A tyrosine sits on the β-sheet face of the target, just past a glycine-rich loop and among mostly charged and polar neighbours. The target is a DUF4348 domain-containing protein from Cytophagales, and the design set against it is a 78-residue minibinder.

Target sequence: MKNLYQWSILCLIAALLAGCAKNITTSRTSEVFEEFYDRFHADERFQLDRVKFPLSGEYEGPEGSQPWVKSAWEPHKQKVTEISDPQYITDIVKTEGEVIEKVQEDGGGFYSERRFQLIDGKWYLVFYDTVNL

Starting binder sequence: MIEVILKYKNRRVSFMLPVKDFKVIEVIQDGDSFILIDEDGKEIEVKVEGDPEKSRYVRVEYKIDGEWKNAIAKFEDD

This is the structural model for those sequences.
């Protein structure tokens, strides 16, 4: 019976794929943003792998604007959610696949914006503006 | 905190205004100066200064309780 060989092979392949999908966790279809966010700020190698280069946005400072360059990347260590200085105003908007963070210095010339997007089940930094005027 | 969007130099410019219970119903513009008016007739003066050809960000001044404060505003894409 030729069909028996084909069923055995197909069942093995299907069982492996189904087993991987079922045995992982009930919540493993996409990364949870908060877990990504913790690791992003704690692990510089992980962070660099999760910045989508070429990164949209730029640094604007006293000498003009500069693009972000991977080889000169400065690690982000401060969570916007943990900024406690009352001179900084924060705004965070979360949607299903995007988180936008804005930081504004009250009465000063600092502004920062980061945008994170969920791409193929993983979160990435896809936009970063920093302004110092 | 409210997001304010103004028409400046034929572009939209946006910034975050740190006020509570201020619902803009009218904006009066004279050149680089704006008056934001809420539903109770309260007014906030705003001044914008910048050049969209030099930067997508500009300095904004707004007046709260008789004091001028600064913010950074962003020119929006068309």
């Amino acid at each position: 019976m030729k069909n028996l060989y084909q069923w055995s092979i197909l069942c093995l392949i299907a069982a492996l794929l189904a087993g991987c999908a079922k045995n992982i966790t009930t919540s493993r279809t996409s990364e949870v943003f908060e877990e990504f966010y913790d690791r992003f700020h704690a692990d510089e190698r992980f962070q660099l792998d999760r910045v989508k280069f070429p990164l949209s946005g730029e640094y604007e400072g006293p000498e003009g604007s500069q693009p972000w360059v991977k080889s000169a990347w400065e690690p982000h260590k401060q969570k916007v959610t943990e900024i406690s200085d009352p001179q900084y105003i924060t705004d965070i908007v979360k949607t299903e696949g995007e988180v936008i963070e804005k930081v504004q210095e009250d009465g000063g010339g600092f502004y920062s914006e980061r945008r994170f997007q969920l791409i193929d089940g993983k979160w990435y930094l896809v936009f970063y503006d920093t302004v110092n005027l | 905190m409210i997001e304010v969007i103004l028409k400046y130099k034929n572009r939209r410019v946006s910034f975050m205004l740190p006020v509570k219970d201020f619902k803009v119903i009218e904006v009066i513009q004279d050149g680089d100066s704006f008056i934001l008016i809420d539903e109770d007739g309260k007014e906030i003066e705003v001044k914008v200064e910048g050049d969209p050809e030099k930067s997508r960000y500009v300095r904004v001044e707004y007046k709260i309780d008789g004091e001028w404060k600064n913010a950074i505003a962003k020119f929006e894409d068309d």

All structures and all gains or losses in binding are computed predictions, unchecked by experiment. Each mutant is compared with its parent, the best design so far, and every substitution is in the binder.

At the start, binder Tyr57 and Ile72 lie against that tyrosine, target Tyr111. Binder Met16 rests on target Gln104, and binder Asn70 pairs its backbone with target Gly107. Salt bridges join binder Arg56 and Lys74 to target Asp129 and Glu113, respectively.

K54S is predicted to be neutral. Neither lysine nor serine keeps a steady contact with the target from this binder loop, which probably explains why the charge is dispensable. The parent is unchanged.

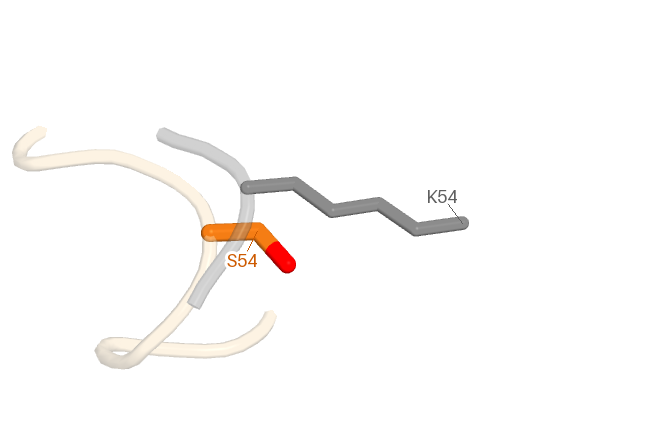
K54S, with the old side chain gray and the new one orange; target residues, blue in close-ups, are too distant to appear here. The close-ups each come from a single predicted structure, whose polar contacts are dashed; the text follows the consensus of the predictions, so the two can differ.

R56Y with A71T is about level with the parent by the score. In the parent, loop residue Arg56 pairs with target Asp129, while Ala71 in binder strand 7 only grazes target Gln104 and Gly108. The mutant cannot be placed reliably, so the tie is weak evidence that the salt bridge is expendable. Neither substitution is kept.

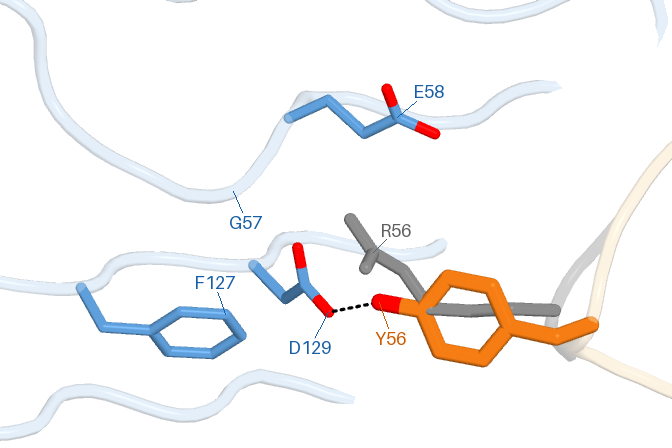
R56Y beside target Gly57, Glu58, Phe127 and Asp129.

The mutant carrying R59W and N70E is a better predicted binder. In binder strand 6, Arg59 hydrogen-bonds to the backbone of target Leu133, whereas tryptophan lies across target Gly108, Gly109 and Leu133. Glycines leave their backbone exposed, a plausible seat for a flat ring. In strand 7, binder Glu70 keeps the backbone bond to target Gly107, packs against it and extends the pairing to Gly108. Elsewhere, binder Met1, Glu3 and Met16 gain contacts with target Asp91, Lys102 and Ile89, respectively. The credit cannot be divided, and both substitutions enter the parent.

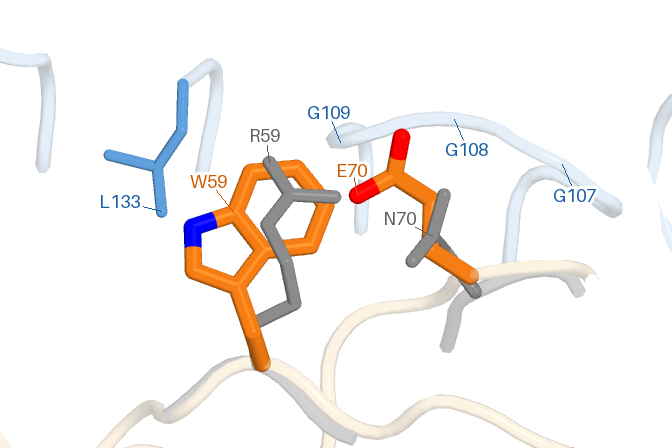
R59W and N70E with target Gly107, Gly108, Gly109 and Leu133.

P18F with Y57L is predicted to be strongly deleterious. The parent's loop residue Pro18 touches target Ile89, and its Tyr57, in strand 6, packs against target Tyr111, Asp129 and Val131 while hydrogen-bonding to the aspartate. Leucine has neither ring nor hydroxyl, and phenylalanine lacks proline's backbone constraint. Either could matter, but no dependable complex emerges to tell them apart, and both are dropped.

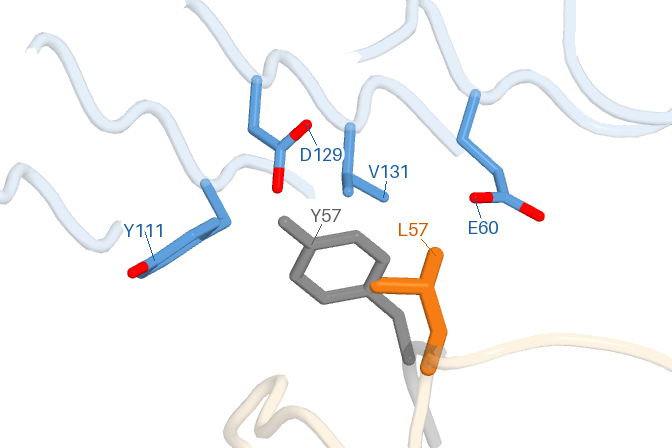
Y57L among target Glu60, Tyr111, Asp129 and Val131.

F15L together with R56N gives a far poorer predicted binder. Phe15, in binder strand 2, only brushes target Gln104, while binder Arg56 now bridges to target Glu58 and Asp129. A short, neutral asparagine cannot replace those ion pairs, but the earlier tie also removed Arg56, so their loss may not be the whole cause. The mutant's placement is uncertain, and the parent stays.

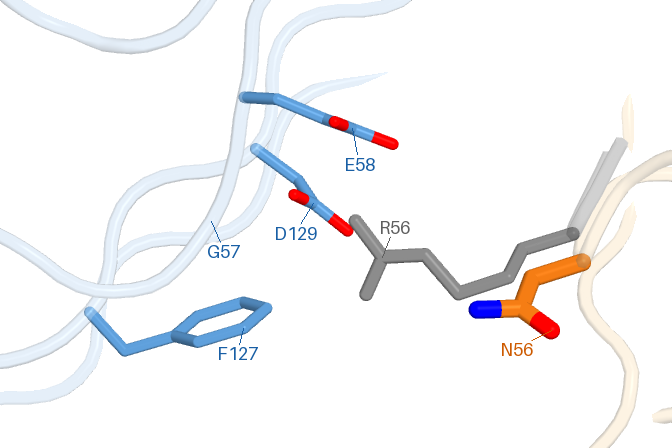
R56N near target Gly57, Glu58, Phe127 and Asp129.

The M16E and I72H mutant is far inferior by the score. In the parent, Met16 reaches from strand 2 over target Ile89, Lys102 and Gln104, and Ile72 reaches from strand 7 to target Gly109, Tyr111 and Leu133. Both substitutions put polar groups where nonpolar side chains pack, a likely cost, although the mutant yields no trustworthy pose to confirm it. Both are discarded.

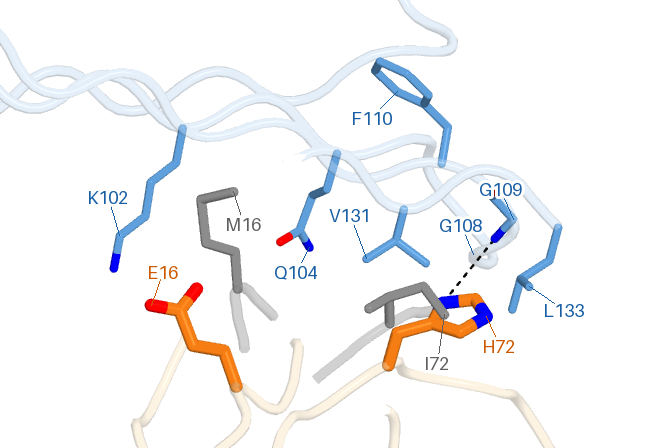
M16E and I72H with target residues including Lys102, Gln104, Gly109, Val131 and Leu133.

Combining M16L with the reversion W59R is predicted to be deleterious. Leucine keeps binder position 16 nonpolar but is shorter and branched, and arginine removes the ring that covers the target's glycine loop. With the binding geometry unresolved, neither can be blamed alone. The parent keeps Met16 and Trp59.

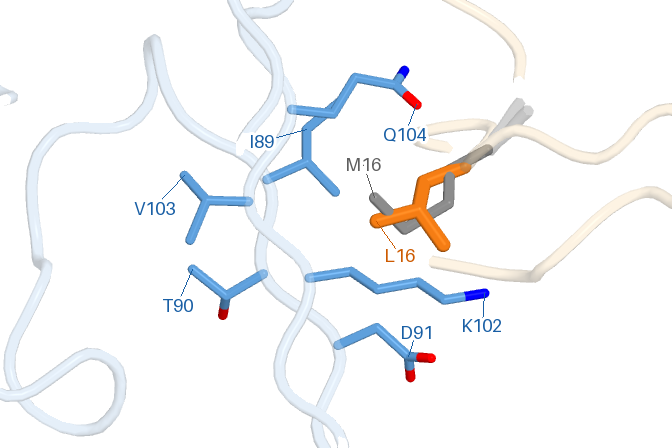
M16L facing target Ile89, Asp91, Lys102, Gln104 and their neighbours.

M16F with W59A makes a poorer predicted binder. Binder Phe16 retains methionine's partners, including the backbone bond to target Gln104, and also reaches target Asp91. Binder Ala59 has no lasting contact with the target. Loss of the tryptophan's packing looks the likelier cause, though the pair does not isolate it, and neither substitution is adopted.

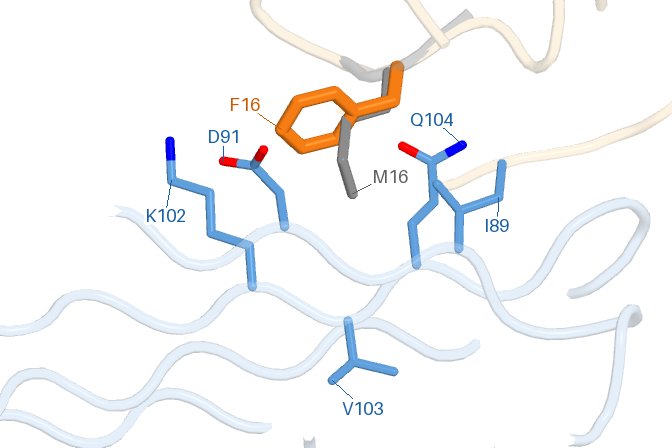
M16F against target Ile89, Asp91, Lys102, Val103 and Gln104.

W59S alone is predicted to be strongly deleterious. Serine is too small to span target Gly108, Gly109 and Leu133, and the mutant has no well-defined position on the target. This single substitution ties the loss to binder position 59 and suggests that broad coverage of the loop matters. Trp59 stays.

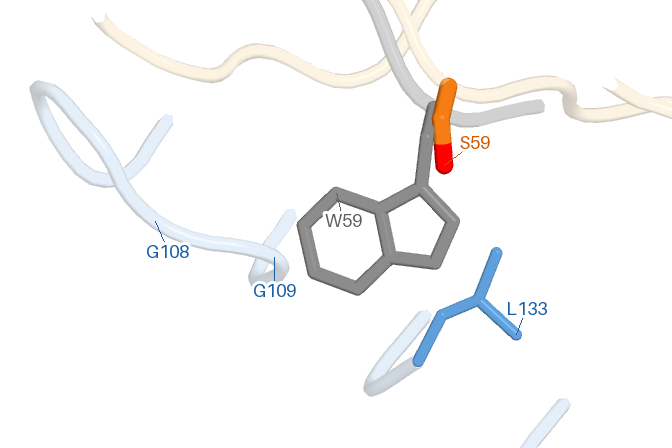
W59S next to target Gly108, Gly109 and Leu133.

With M16K and E70K, the mutant is superior by the score. Binder Lys16 forms a salt bridge with target Asp91 and keeps the Ile89 contact and the backbone bond to Gln104, but stops packing against target Lys102 and Gln104. Binder Lys70 preserves the backbone pairing with target Gly107 and Gly108. Meanwhile, binder Met1, Glu3 and Pro18 lose contacts, and binder Lys74 comes near the like charge of target Lys102. These mixed changes do not reveal which substitution helps. Both are carried forward.

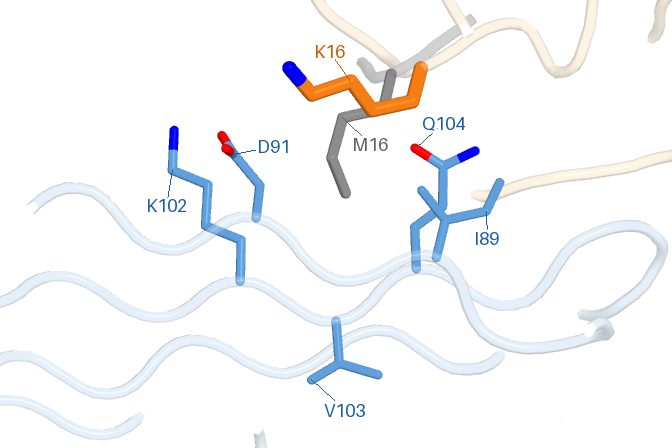
M16K with target Ile89, Asp91, Lys102, Val103 and Gln104.

Y62K yields a poorer predicted binder. In binder strand 6, the tyrosine's hydrogen bond to target Asp106 becomes a salt bridge, while binder Lys16 loses its backbone bond to target Gln104. An ion pair must repay the cost of shedding water, and this one may not compensate for the missing ring and backbone bond. Tyr62 is retained.

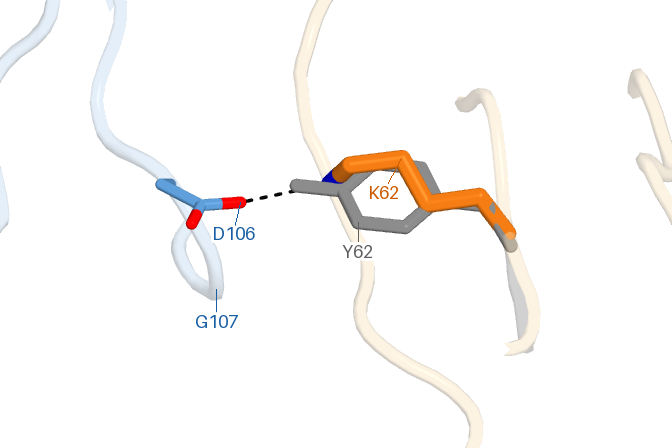
Y62K beside target Asp106 and Gly107.

K70N, which restores the starting residue, is inferior by the score. Both residues make the same backbone bonds to target Gly107 and Gly108, so the contacts do not explain the difference. A positive charge may suit a loop that also carries target Asp106, but that is conjecture. Lys70 remains in the parent.

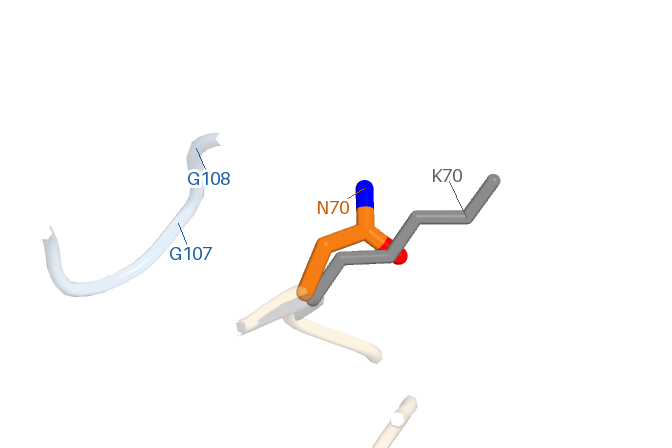
K70N alongside target Gly107 and Gly108.

The reversion K16M is a far better predicted binder and becomes the parent. Methionine gives up the salt bridge but packs across target Ile89, Asp91, Lys102, Val103 and Gln104. Binder Met1, Glu3 and Pro18 recover their contacts, and binder Lys74 is no longer close to target Lys102. A flexible, uncharged chain apparently suits the carbon-rich parts of this patch better than lysine does. This mutant differs from the earlier Met16 and Glu70 parent only by E70K, so that substitution accounts for the gain made alongside M16K.

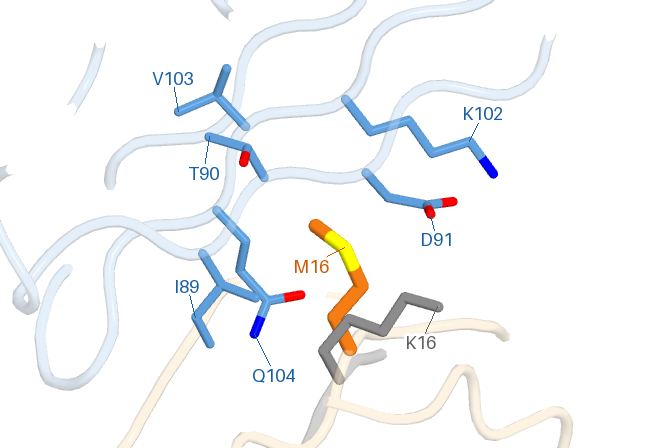
K16M over target Ile89, Thr90, Asp91, Lys102, Val103 and Gln104.

K74W is predicted to be deleterious. In binder strand 7, lysine pairs with target Glu113 despite lying near target Arg115; tryptophan instead leans on target Lys102 and Tyr111. Binder Arg56 gains a salt bridge to target Glu58, but binder Ser55 loses its bond to target Glu60, and binder Tyr57 loses both its packing against target Tyr111 and its bond to Asp129. The bulky ring seems to unsettle the surrounding interface as well as removing an ion pair. Lys74 stays.

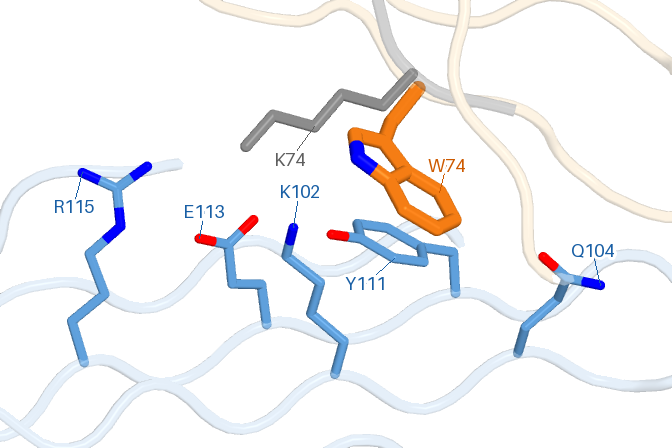
K74W among target Lys102, Gln104, Tyr111, Glu113 and Arg115.

E3N is predicted to be beneficial. In binder strand 1, a salt bridge to target Lys102 gives way to a hydrogen bond with target Asp91, and binder Ile72 picks up packing against target Leu133. With an acid and a base side by side on the target, a neutral amide may fit better than a carboxylate that attracts one and repels the other. Asn3 joins the parent.

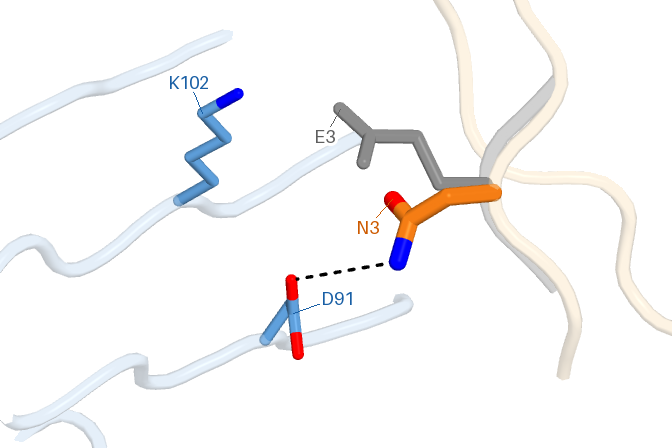
E3N with target Asp91 and Lys102.

The Y62E mutant is inferior by the score. Glutamate replaces the hydrogen bond to target Asp106 with a nearby like charge. Repulsion is plausible, but lysine also loses here, so the position seems to prefer the neutral aromatic donor to either charge. The parent is unchanged.

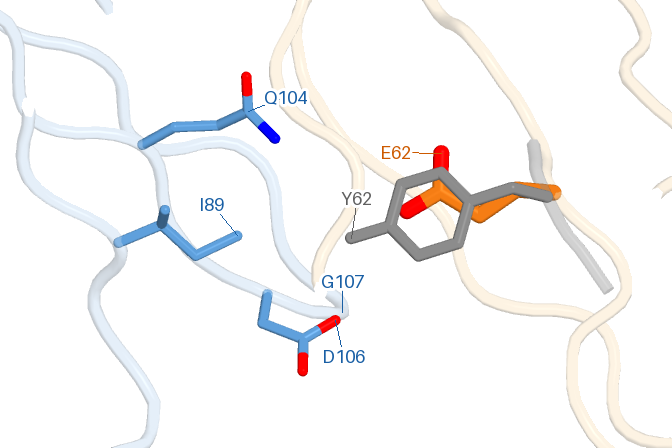
Y62E near target Ile89, Gln104, Asp106 and Gly107.

M16E, this time alone, gives a far poorer predicted binder. Glutamate still touches target Ile89 and keeps the backbone bond to Gln104, but it loses the wider packing and brings negative charge close to target Asp91. Binder Met1 and Asn3 let go of that aspartate, and binder Pro18 leaves target Ile89. Taken with the lysine result, this suggests that charge of either sign disrupts the cluster. Met16 is kept.

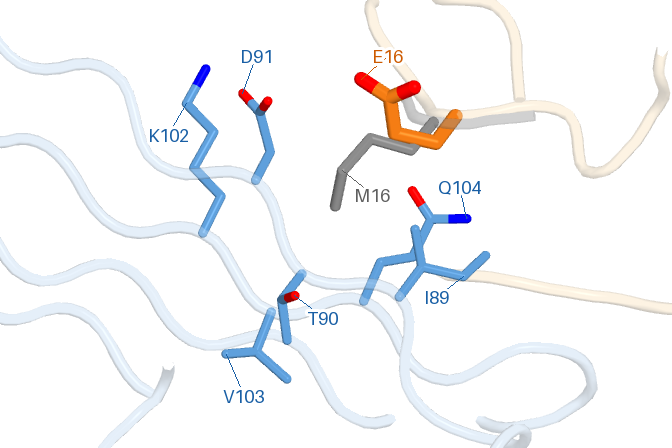
M16E facing target Ile89, Asp91, Lys102, Gln104 and adjacent residues.

The best design overall carries E3N, R59W and N70K. It is a far better predicted binder than the start, and its interface is modelled with confidence.

Final binder sequence: MINVILKYKNRRVSFMLPVKDFKVIEVIQDGDSFILIDEDGKEIEVKVEGDPEKSRYVWVEYKIDGEWKKAIAKFEDD

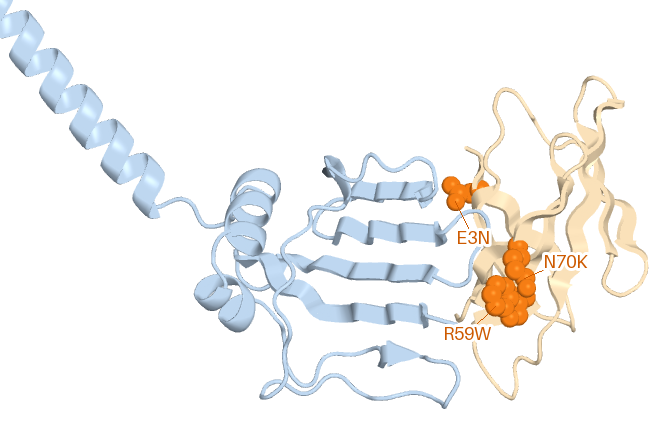
The final complex, with the target pale blue, the binder pale orange and the side chains that differ from the start as orange spheres.

The predictions favor a binder that covers this sheet and its glycine loop with nonpolar and aromatic side chains, supported by polar contacts. Binder position 16 calls for an uncharged chain such as methionine over target Ile89, Asp91, Lys102 and Gln104. Position 59 favors a broad tryptophan ring on target Gly108, Gly109 and Leu133, and position 70 pairs with the loop's backbone, doing best as lysine among the residues tried. Binder Tyr57 and Ile72 cover target Tyr111 and Val131 and look worth preserving, although neither is tested alone.

Around this packing, the predictions favor a neutral amide at binder position 3 for target Asp91, tyrosine at 62 for target Asp106, and lysine at 74 for target Glu113. They disfavor either charge at binder positions 16 and 62, a small residue at 59, and a bulky ring at 74. A salt bridge alone is a poor guide: at positions 3, 16 and 62, a neutral residue gives a better predicted binder than one that forms an ion pair.